# Fitting a Helical Minibinder to an Arginine-Rich Surface

An arginine-rich surface poses a double problem for a binder. Each arginine ends in a positive charge, yet its long stem can also pack against nonpolar groups. On this target, an HTH hxlR-type domain-containing protein, arginines lay beside aliphatic side chains, a glutamate and a proline-rich loop, so charge and shape had to be matched together.

Target sequence: MRKENSTNTINKKIINNICSTAHTLSVIGGRWKPSILWLLLDNKLRYNELRKAIPGISERVLVLQLRELENDQLVKRVIFPEVPPRVEYELTPLGRSMEVMLQHMTDWGAMHRKHSSKQVKELVTEDKA

Starting design, an 80-residue minibinder: SMEDAERLLGFAYMLLFDVEDSEDPDEEAIEFLEDAIERLEEIEEKGEVDEEDEELIEKLSKRIVREYFKFERKERRARQ

Here is the predicted structure of the unmutated complex.
Amino acid sequence: MRKENSTNTINKKIINNICSTAHTLSVIGGRWKPSILWLLLDNKLRYNELRKAIPGISERVLVLQLRELENDQLVKRVIFPEVPPRVEYELTPLGRSMEVMLQHMTDWGAMHRKHSSKQVKELVTEDKA
Amino acid sequence: SMEDAERLLGFAYMLLFDVEDSEDPDEEAIEFLEDAIERLEEIEEKGEVDEEDEELIEKLSKRIVREYFKFERKERRARQ
Repeated sequence: MRKENSTNTINKKIINNICSTAHTLSVIGGRWKPSILWLLLDNKLRYNELRKAIPGISERVLVLQLRELENDQLVKRVIFPEVPPRVEYELTPLGRSMEVMLQHMTDWGAMHRKHSSKQVKELVTEDKA
Repeated sequence: SMEDAERLLGFAYMLLFDVEDSEDPDEEAIEFLEDAIERLEEIEEKGEVDEEDEELIEKLSKRIVREYFKFERKERRARQ
């Protein structure tokens, strides 16, 4: 009889959950990938539309980020070999499945930004008291 | 137009990295794409597109499309 809830089994479940969370961050972590994924939720976009929507990203970095997202099967490219050629990017079904998670990340980020602003105000007020 | 230069630049970067990451990278294609990118970035920095630039964009566009199909054929043969 296997002991599903032994100490070893419980420890394996905790480690697997931490590894899965870390895996998610290895796939979508960083300054740019969540923003790219967020923008593509609304519509497929041309390369130059993505670049203009993400301030401060260089052309080289954007292409490399899109390649990584494509390699992880979250984004696909659609190529139009006209003259001049163009490329569009859209979410795959797997990429679109991240919508709820991205919404929660956005909501938490907004909340934390508001909390950080209150922290600064409280420090200034506390010094006067 | 500047829009054409911007489209081509994104495509050129995409193709450059595809070629670089392939098992047998075509070094001549890489050199061409790197030069094309440099020229297109100069046009972007200038902020305007004159008649000479339009001719260059069209010339680069046609060759980049040719390099794309050359790469696609090579990749298809490697899988077969």

All structures, and all verdicts on binding, came from computation rather than measurement. Each mutant was made from and compared with the best design so far, called the reference. Mutations always refer to the binder.

## 1. D18R

Asp18, on the binder's first helix, formed salt bridges with target Arg67 and Arg77. Reversing its charge was predicted to weaken binding severely. Arg18 packed against Arg77, but both bridges were gone, and repulsion had probably replaced attraction.

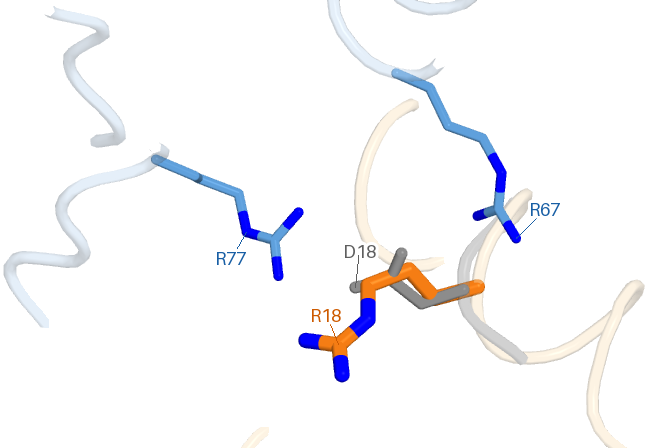
D18R beside target Arg67 and Arg77, with the old side chain gray, the new one orange and target residues blue. The close-ups each come from a single predicted structure, whose polar contacts are dashed; the text counts only contacts that most of the models share.

## 2. E3M and E44Q

Binder Glu3 paired with target Arg46, while Glu44, on the second helix, bridged to target Arg51 but lay near the like-charged Glu59. The double mutation left predicted binding essentially unchanged, and the reference stayed. Met3 only grazed target Asn48, Gln44 hydrogen-bonded to Glu59, and binder Glu6 lost its bridge to Lys52. Relief of repulsion may have offset the lost ion pairs.

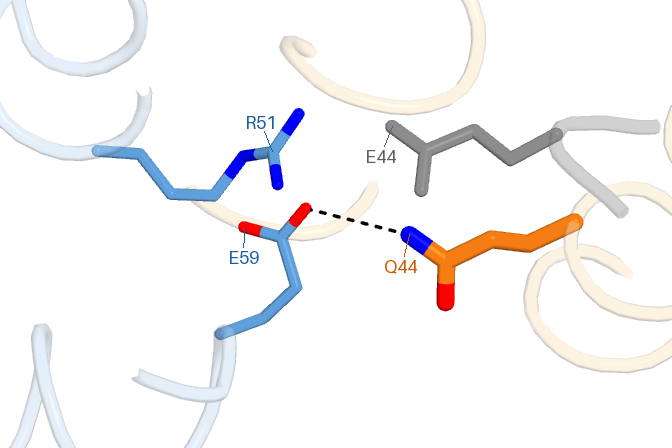
E44Q with target Arg51 and Glu59.

## 3. D18F

An aromatic ring replaced the aspartate that bridged target Arg67 and Arg77. This mutant was far inferior by the score. Phe18 packed against both arginines and Val63, while binder Phe11, Tyr13 and Met14 each lost a contact. Nonpolar packing apparently could not replace charge pairing here.

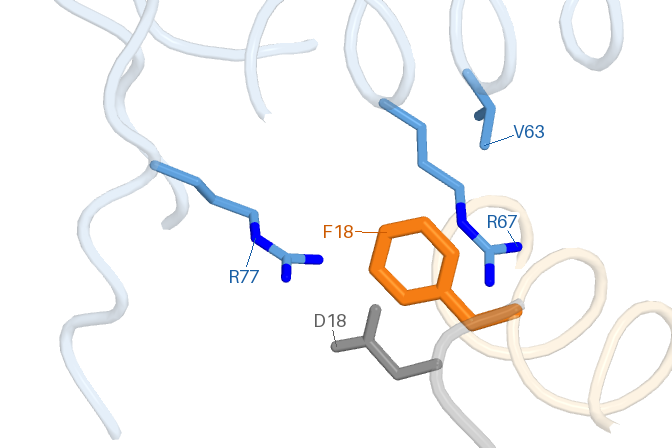
D18F among target Val63, Arg67 and Arg77.

## 4. Y68N

Tyr68, on the binder's third helix, rested against target Ile79 and Pro81. Asparagine in its place was predicted to destabilize the complex. It found no lasting partner, and contacts along the first helix rearranged. The short amide was probably unable to cover this nonpolar patch.

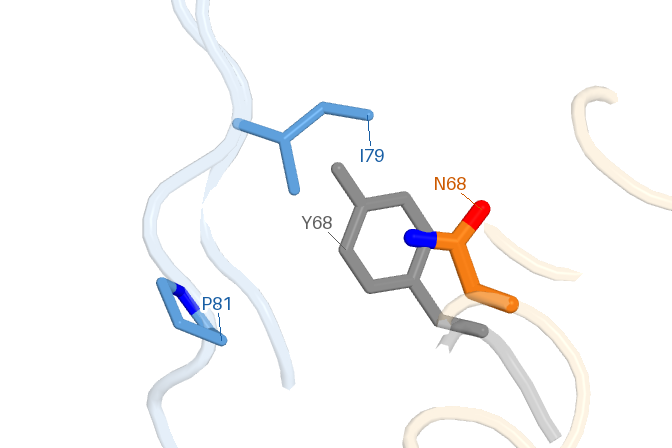
Y68N near target Ile79 and Pro81.

## 5. D18E

This mutation lengthened by one methylene the side chain that paired with target Arg67 and Arg77. Predicted binding held about steady, so the reference kept aspartate. Glu18 preserved both bridges and also packed on Arg77. Set beside the arginine and phenylalanine mutants, this suggested that negative charge mattered more than exact reach.

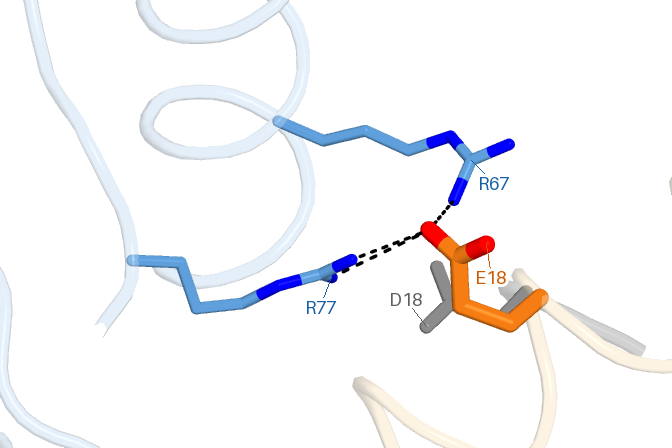
D18E with target Arg67 and Arg77.

## 6. D4P

Asp4, near the start of the first helix, packed against Pro84 in the target's loop. Proline made no appreciable difference to predicted binding and was not retained. It scarcely reached Pro84, suggesting that this contact contributed little. Proline is also generally tolerated best in a helix's opening turn.

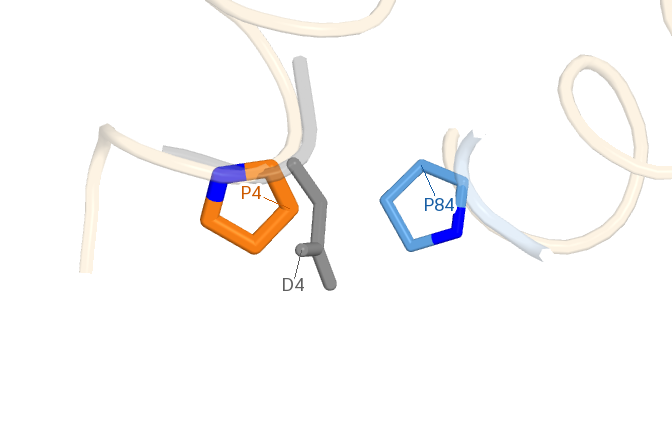
D4P next to target Pro84.

## 7. E6D and Y13L

On the first helix, Glu6 bridged to target Lys52, and Tyr13 lay against target Glu59, Arg60 and Val63. Together the mutations were predicted to improve binding, and both entered the reference. Asp6 paired with Arg51 instead, despite approaching the like-charged Glu59, while Leu13 kept all three of tyrosine's partners. The new ion pair or leucine's more compact fit could have been responsible, but neither was tested alone.

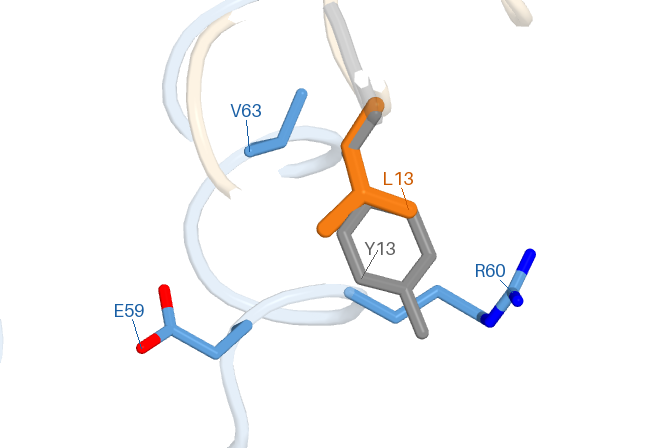
Y13L against target Glu59, Arg60 and Val63.

## 8. E41R and S61R

Glu41, on the second helix, made only glancing contact with target Arg60, and Ser61, on the third, packed against target Pro84. Two arginines here were predicted to impair binding drastically. No reliable pose emerged, leaving no new contacts to interpret. Added positive charge near a cationic surface, or crowding of the loop, were possible causes.

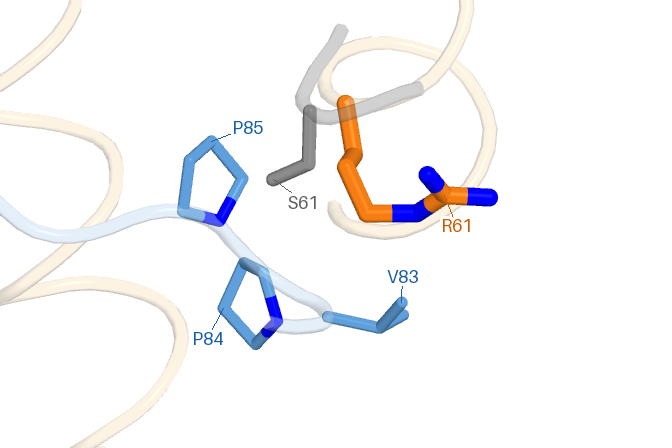
S61R by target Val83, Pro84 and Pro85.

## 9. L9D and F11Q

Binder Leu9 touched target Glu59, while Phe11 nestled among target Ile79, Pro85, Arg86 and Val87. The polar replacements were predicted to diminish binding sharply, and the binder could not be placed with confidence. Asp9 may have repelled Glu59, and Gln11 may have left the nonpolar patch poorly covered; their effects could not be separated.

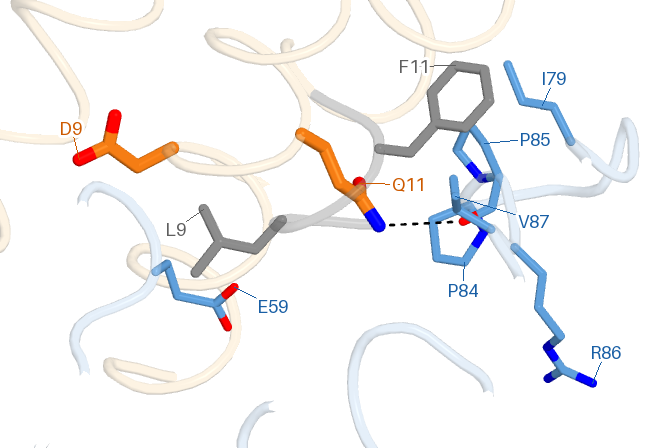
F11Q and L9D with target Glu59, Ile79, Pro84, Pro85, Arg86 and Val87.

## 10. F17D and E44R

In the reference, Phe17 of the first helix covered target Val63, Leu64 and Arg67, and Glu44 bridged to target Arg51. The double mutant was inferior by the score. Asp17 gained a salt bridge to Arg67 and still touched Val63, but lost Leu64. Arg44 paired with Glu59 while facing the like-charged Arg51. That exchange merely moved a charge conflict, making lost aromatic packing a plausible cause.

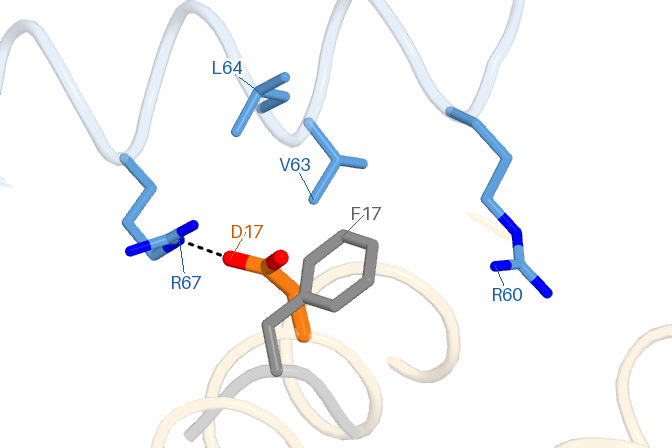
F17D among target Arg60, Val63, Leu64 and Arg67.

## 11. R7Q and F11W

Binder Arg7 packed against target Arg86, one helical turn from Phe11 and its partners Ile79, Pro85, Arg86 and Val87. A large destabilization of the complex was predicted for this mutant. Gln7 hydrogen-bonded to target Asn48 and the Pro85 backbone, but Trp11 lacked the Arg86 contact, and binder Met14 shifted from Ile79 toward Tyr47, Val63 and Tyr89. The larger indole may have disturbed the packing, although it was not tested alone.

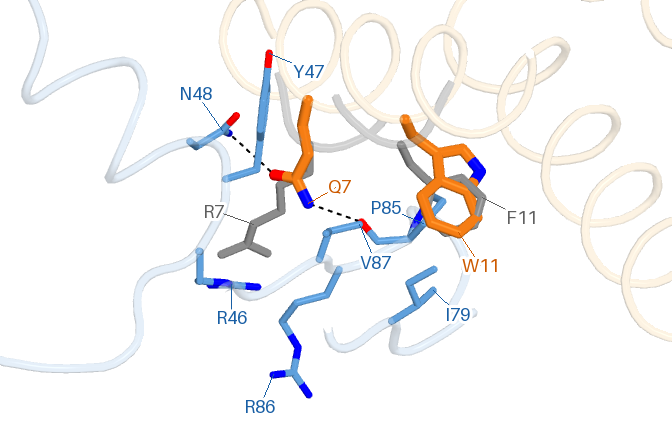
F11W and R7Q with target Arg46, Tyr47, Asn48, Ile79, Pro85, Arg86 and Val87.

## 12. F17D

Here the ring covering target Val63, Leu64 and Arg67 gave way to aspartate with no accompanying mutation. Binding was predicted to weaken. Asp17 again bridged to Arg67 and lost Leu64, while binder Asp18 lost its own bridge to Arg67. The new acid seemingly competed for an arginine already engaged, and it sufficed to cause a setback without E44R.

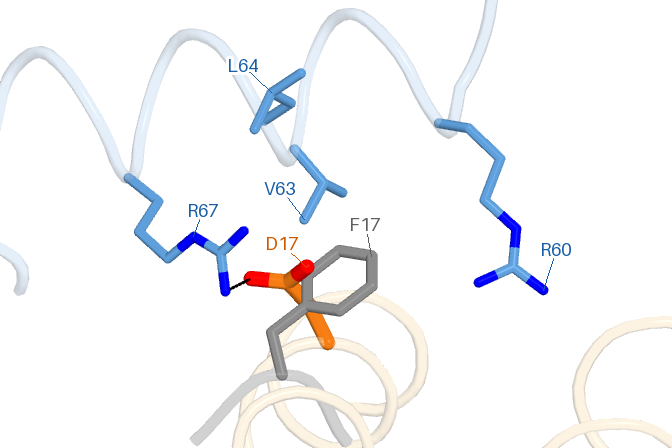
F17D with target Arg60, Val63, Leu64 and Arg67.

## 13. D6F and F11W

Binder Asp6 paired with target Arg51 near Glu59, and Phe11 contacted target Ile79, Pro85, Arg86 and Val87. Enlarging both was predicted to impair binding greatly. The binder shifted: Phe6 lay against Arg51 and Glu59, while Trp11 touched only Pro84 and Pro85. Both tryptophan mutants had fared badly, suggesting limited room at position 11, though here the lost Asp6 bridge could also have contributed.

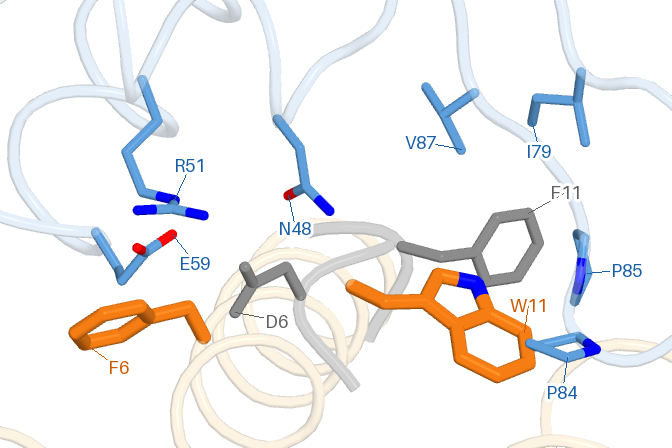
F11W and D6F with target Asn48, Arg51, Glu59, Ile79, Pro84, Pro85 and Val87.

## 14. R7D

Binder Arg7 rested on target Arg86 and, in the starting design, had also lain near the positive charge of Arg46. Charge reversal was predicted to boost binding, and Asp7 joined the reference. It bridged to Arg46, hydrogen-bonded to both the side chain and backbone of Asn48, and kept contact with Arg86. Binder Glu3 also gained a bridge to Lys52. The short carboxylate probably suited both the local charge and the nearby hydrogen-bond donors.

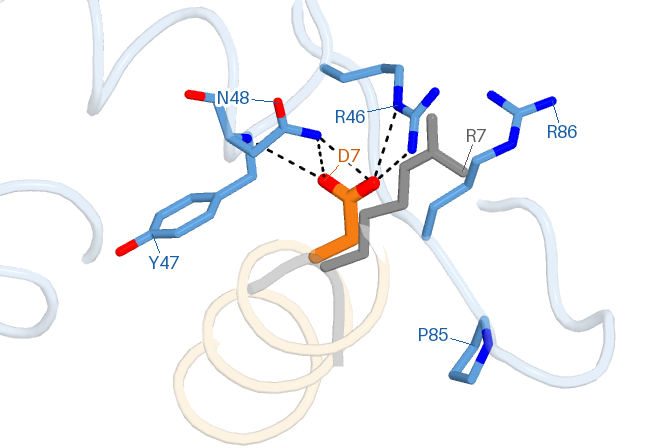
R7D among target Arg46, Tyr47, Asn48, Pro85 and Arg86.

## 15. L9H and F17Q

Binder Leu9 packed on target Glu59, and Phe17 now spanned target Arg60, Val63, Leu64 and Arg67. This pair of mutations was predicted to diminish binding. His9 added a hydrogen bond to Glu59, but Gln17 retained only Arg67, and binder Asp7 lost part of its hold on Asn48. Lost nonpolar coverage probably outweighed the added bond.

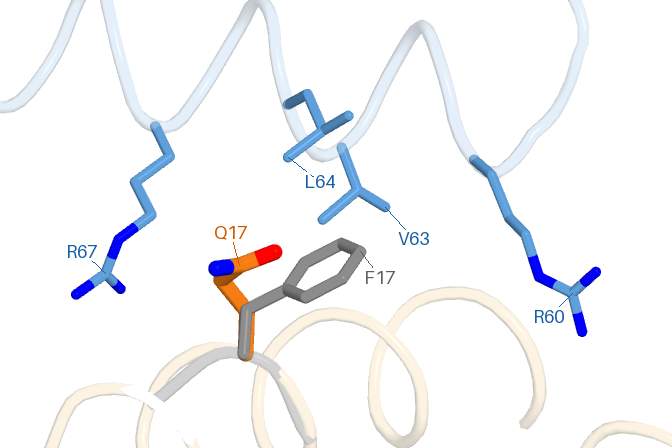
F17Q with target Arg60, Val63, Leu64 and Arg67.

## 16. L13F and F17D

Binder Leu13 touched target Glu59, Arg60 and Val63, sharing the last two with Phe17, which also reached Leu64 and Arg67. The mutant proved inferior by the score. Phe13 kept leucine's partners, while Asp17 bridged to Arg67 but lost Arg60 and Leu64. A ring one turn away apparently could not stand in for Phe17.

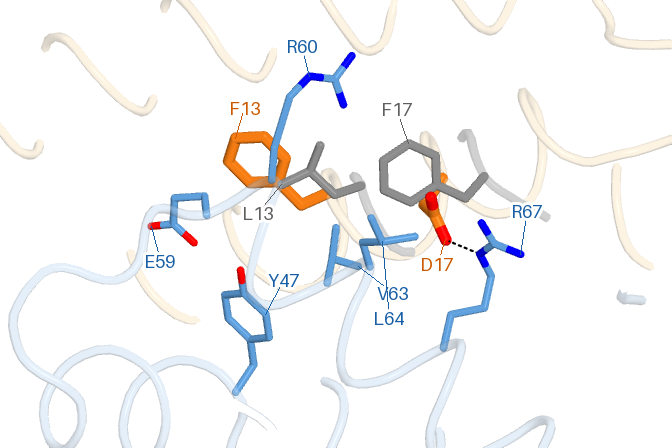
L13F and F17D with target Tyr47, Glu59, Arg60, Val63, Leu64 and Arg67.

## 17. F17E

Glutamate, a longer acid than aspartate, replaced the ring lying across target Arg60, Val63, Leu64 and Arg67. The complex was predicted to be destabilized. Glu17 touched Leu64 and Arg67 without forming a salt bridge, and lost the other two partners. Like the other polar replacements, it probably offered too little nonpolar surface.

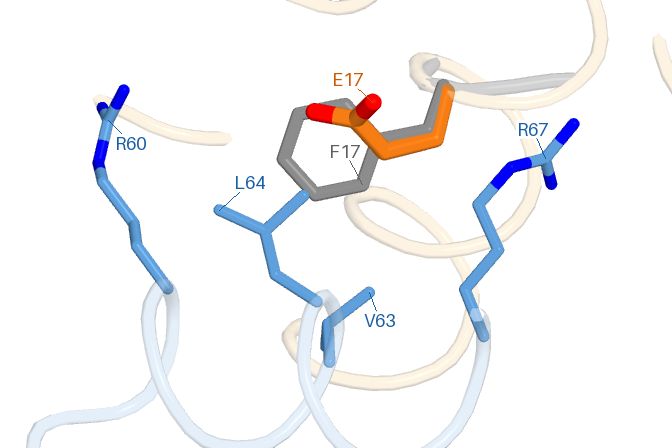
F17E among target Arg60, Val63, Leu64 and Arg67.

## What the predictions favored

The best design carried E6D, Y13L and R7D. It was far superior to the start by the score, and its interface was predicted with confidence.

Final sequence: SMEDADDLLGFALMLLFDVEDSEDPDEEAIEFLEDAIERLEEIEEKGEVDEEDEELIEKLSKRIVREYFKFERKERRARQ

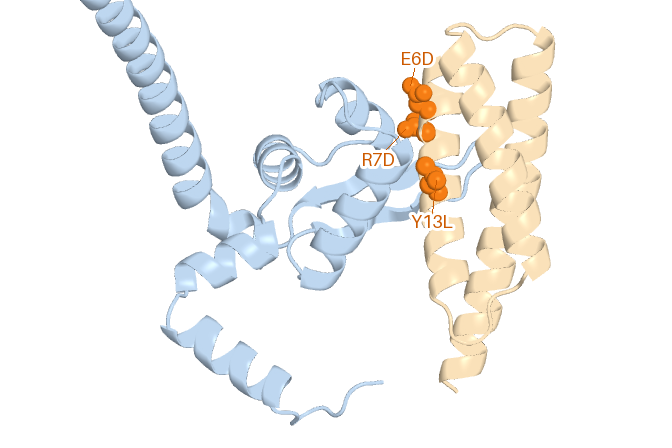
The whole final complex, with the target pale blue, the binder pale orange and side chains that differ from the start as orange spheres.

The predictions favored acids facing the target's arginines: aspartate at binder position 7, beside Arg46 and Asn48, and aspartate or glutamate at 18, between Arg67 and Arg77. Asp6, facing Arg51, and Leu13, against Val63, were supported only as a pair.

They also favored large nonpolar surfaces: Phe17 over target Val63 and Leu64, Tyr68 over Ile79 and Pro81, and, on the evidence of double mutants, Phe11 against Ile79 and Pro85. Positions 3, 4 and 44 appeared more tolerant.

Disfavored choices were arginine at 7 or 18, phenylalanine at 18, paired arginines at 41 and 61, asparagine at 68, and probably tryptophan or glutamine at 11. Polar residues at 17 were also to be avoided: even beside an arginine, a new salt bridge did not appear to repay the loss of a well-placed ring.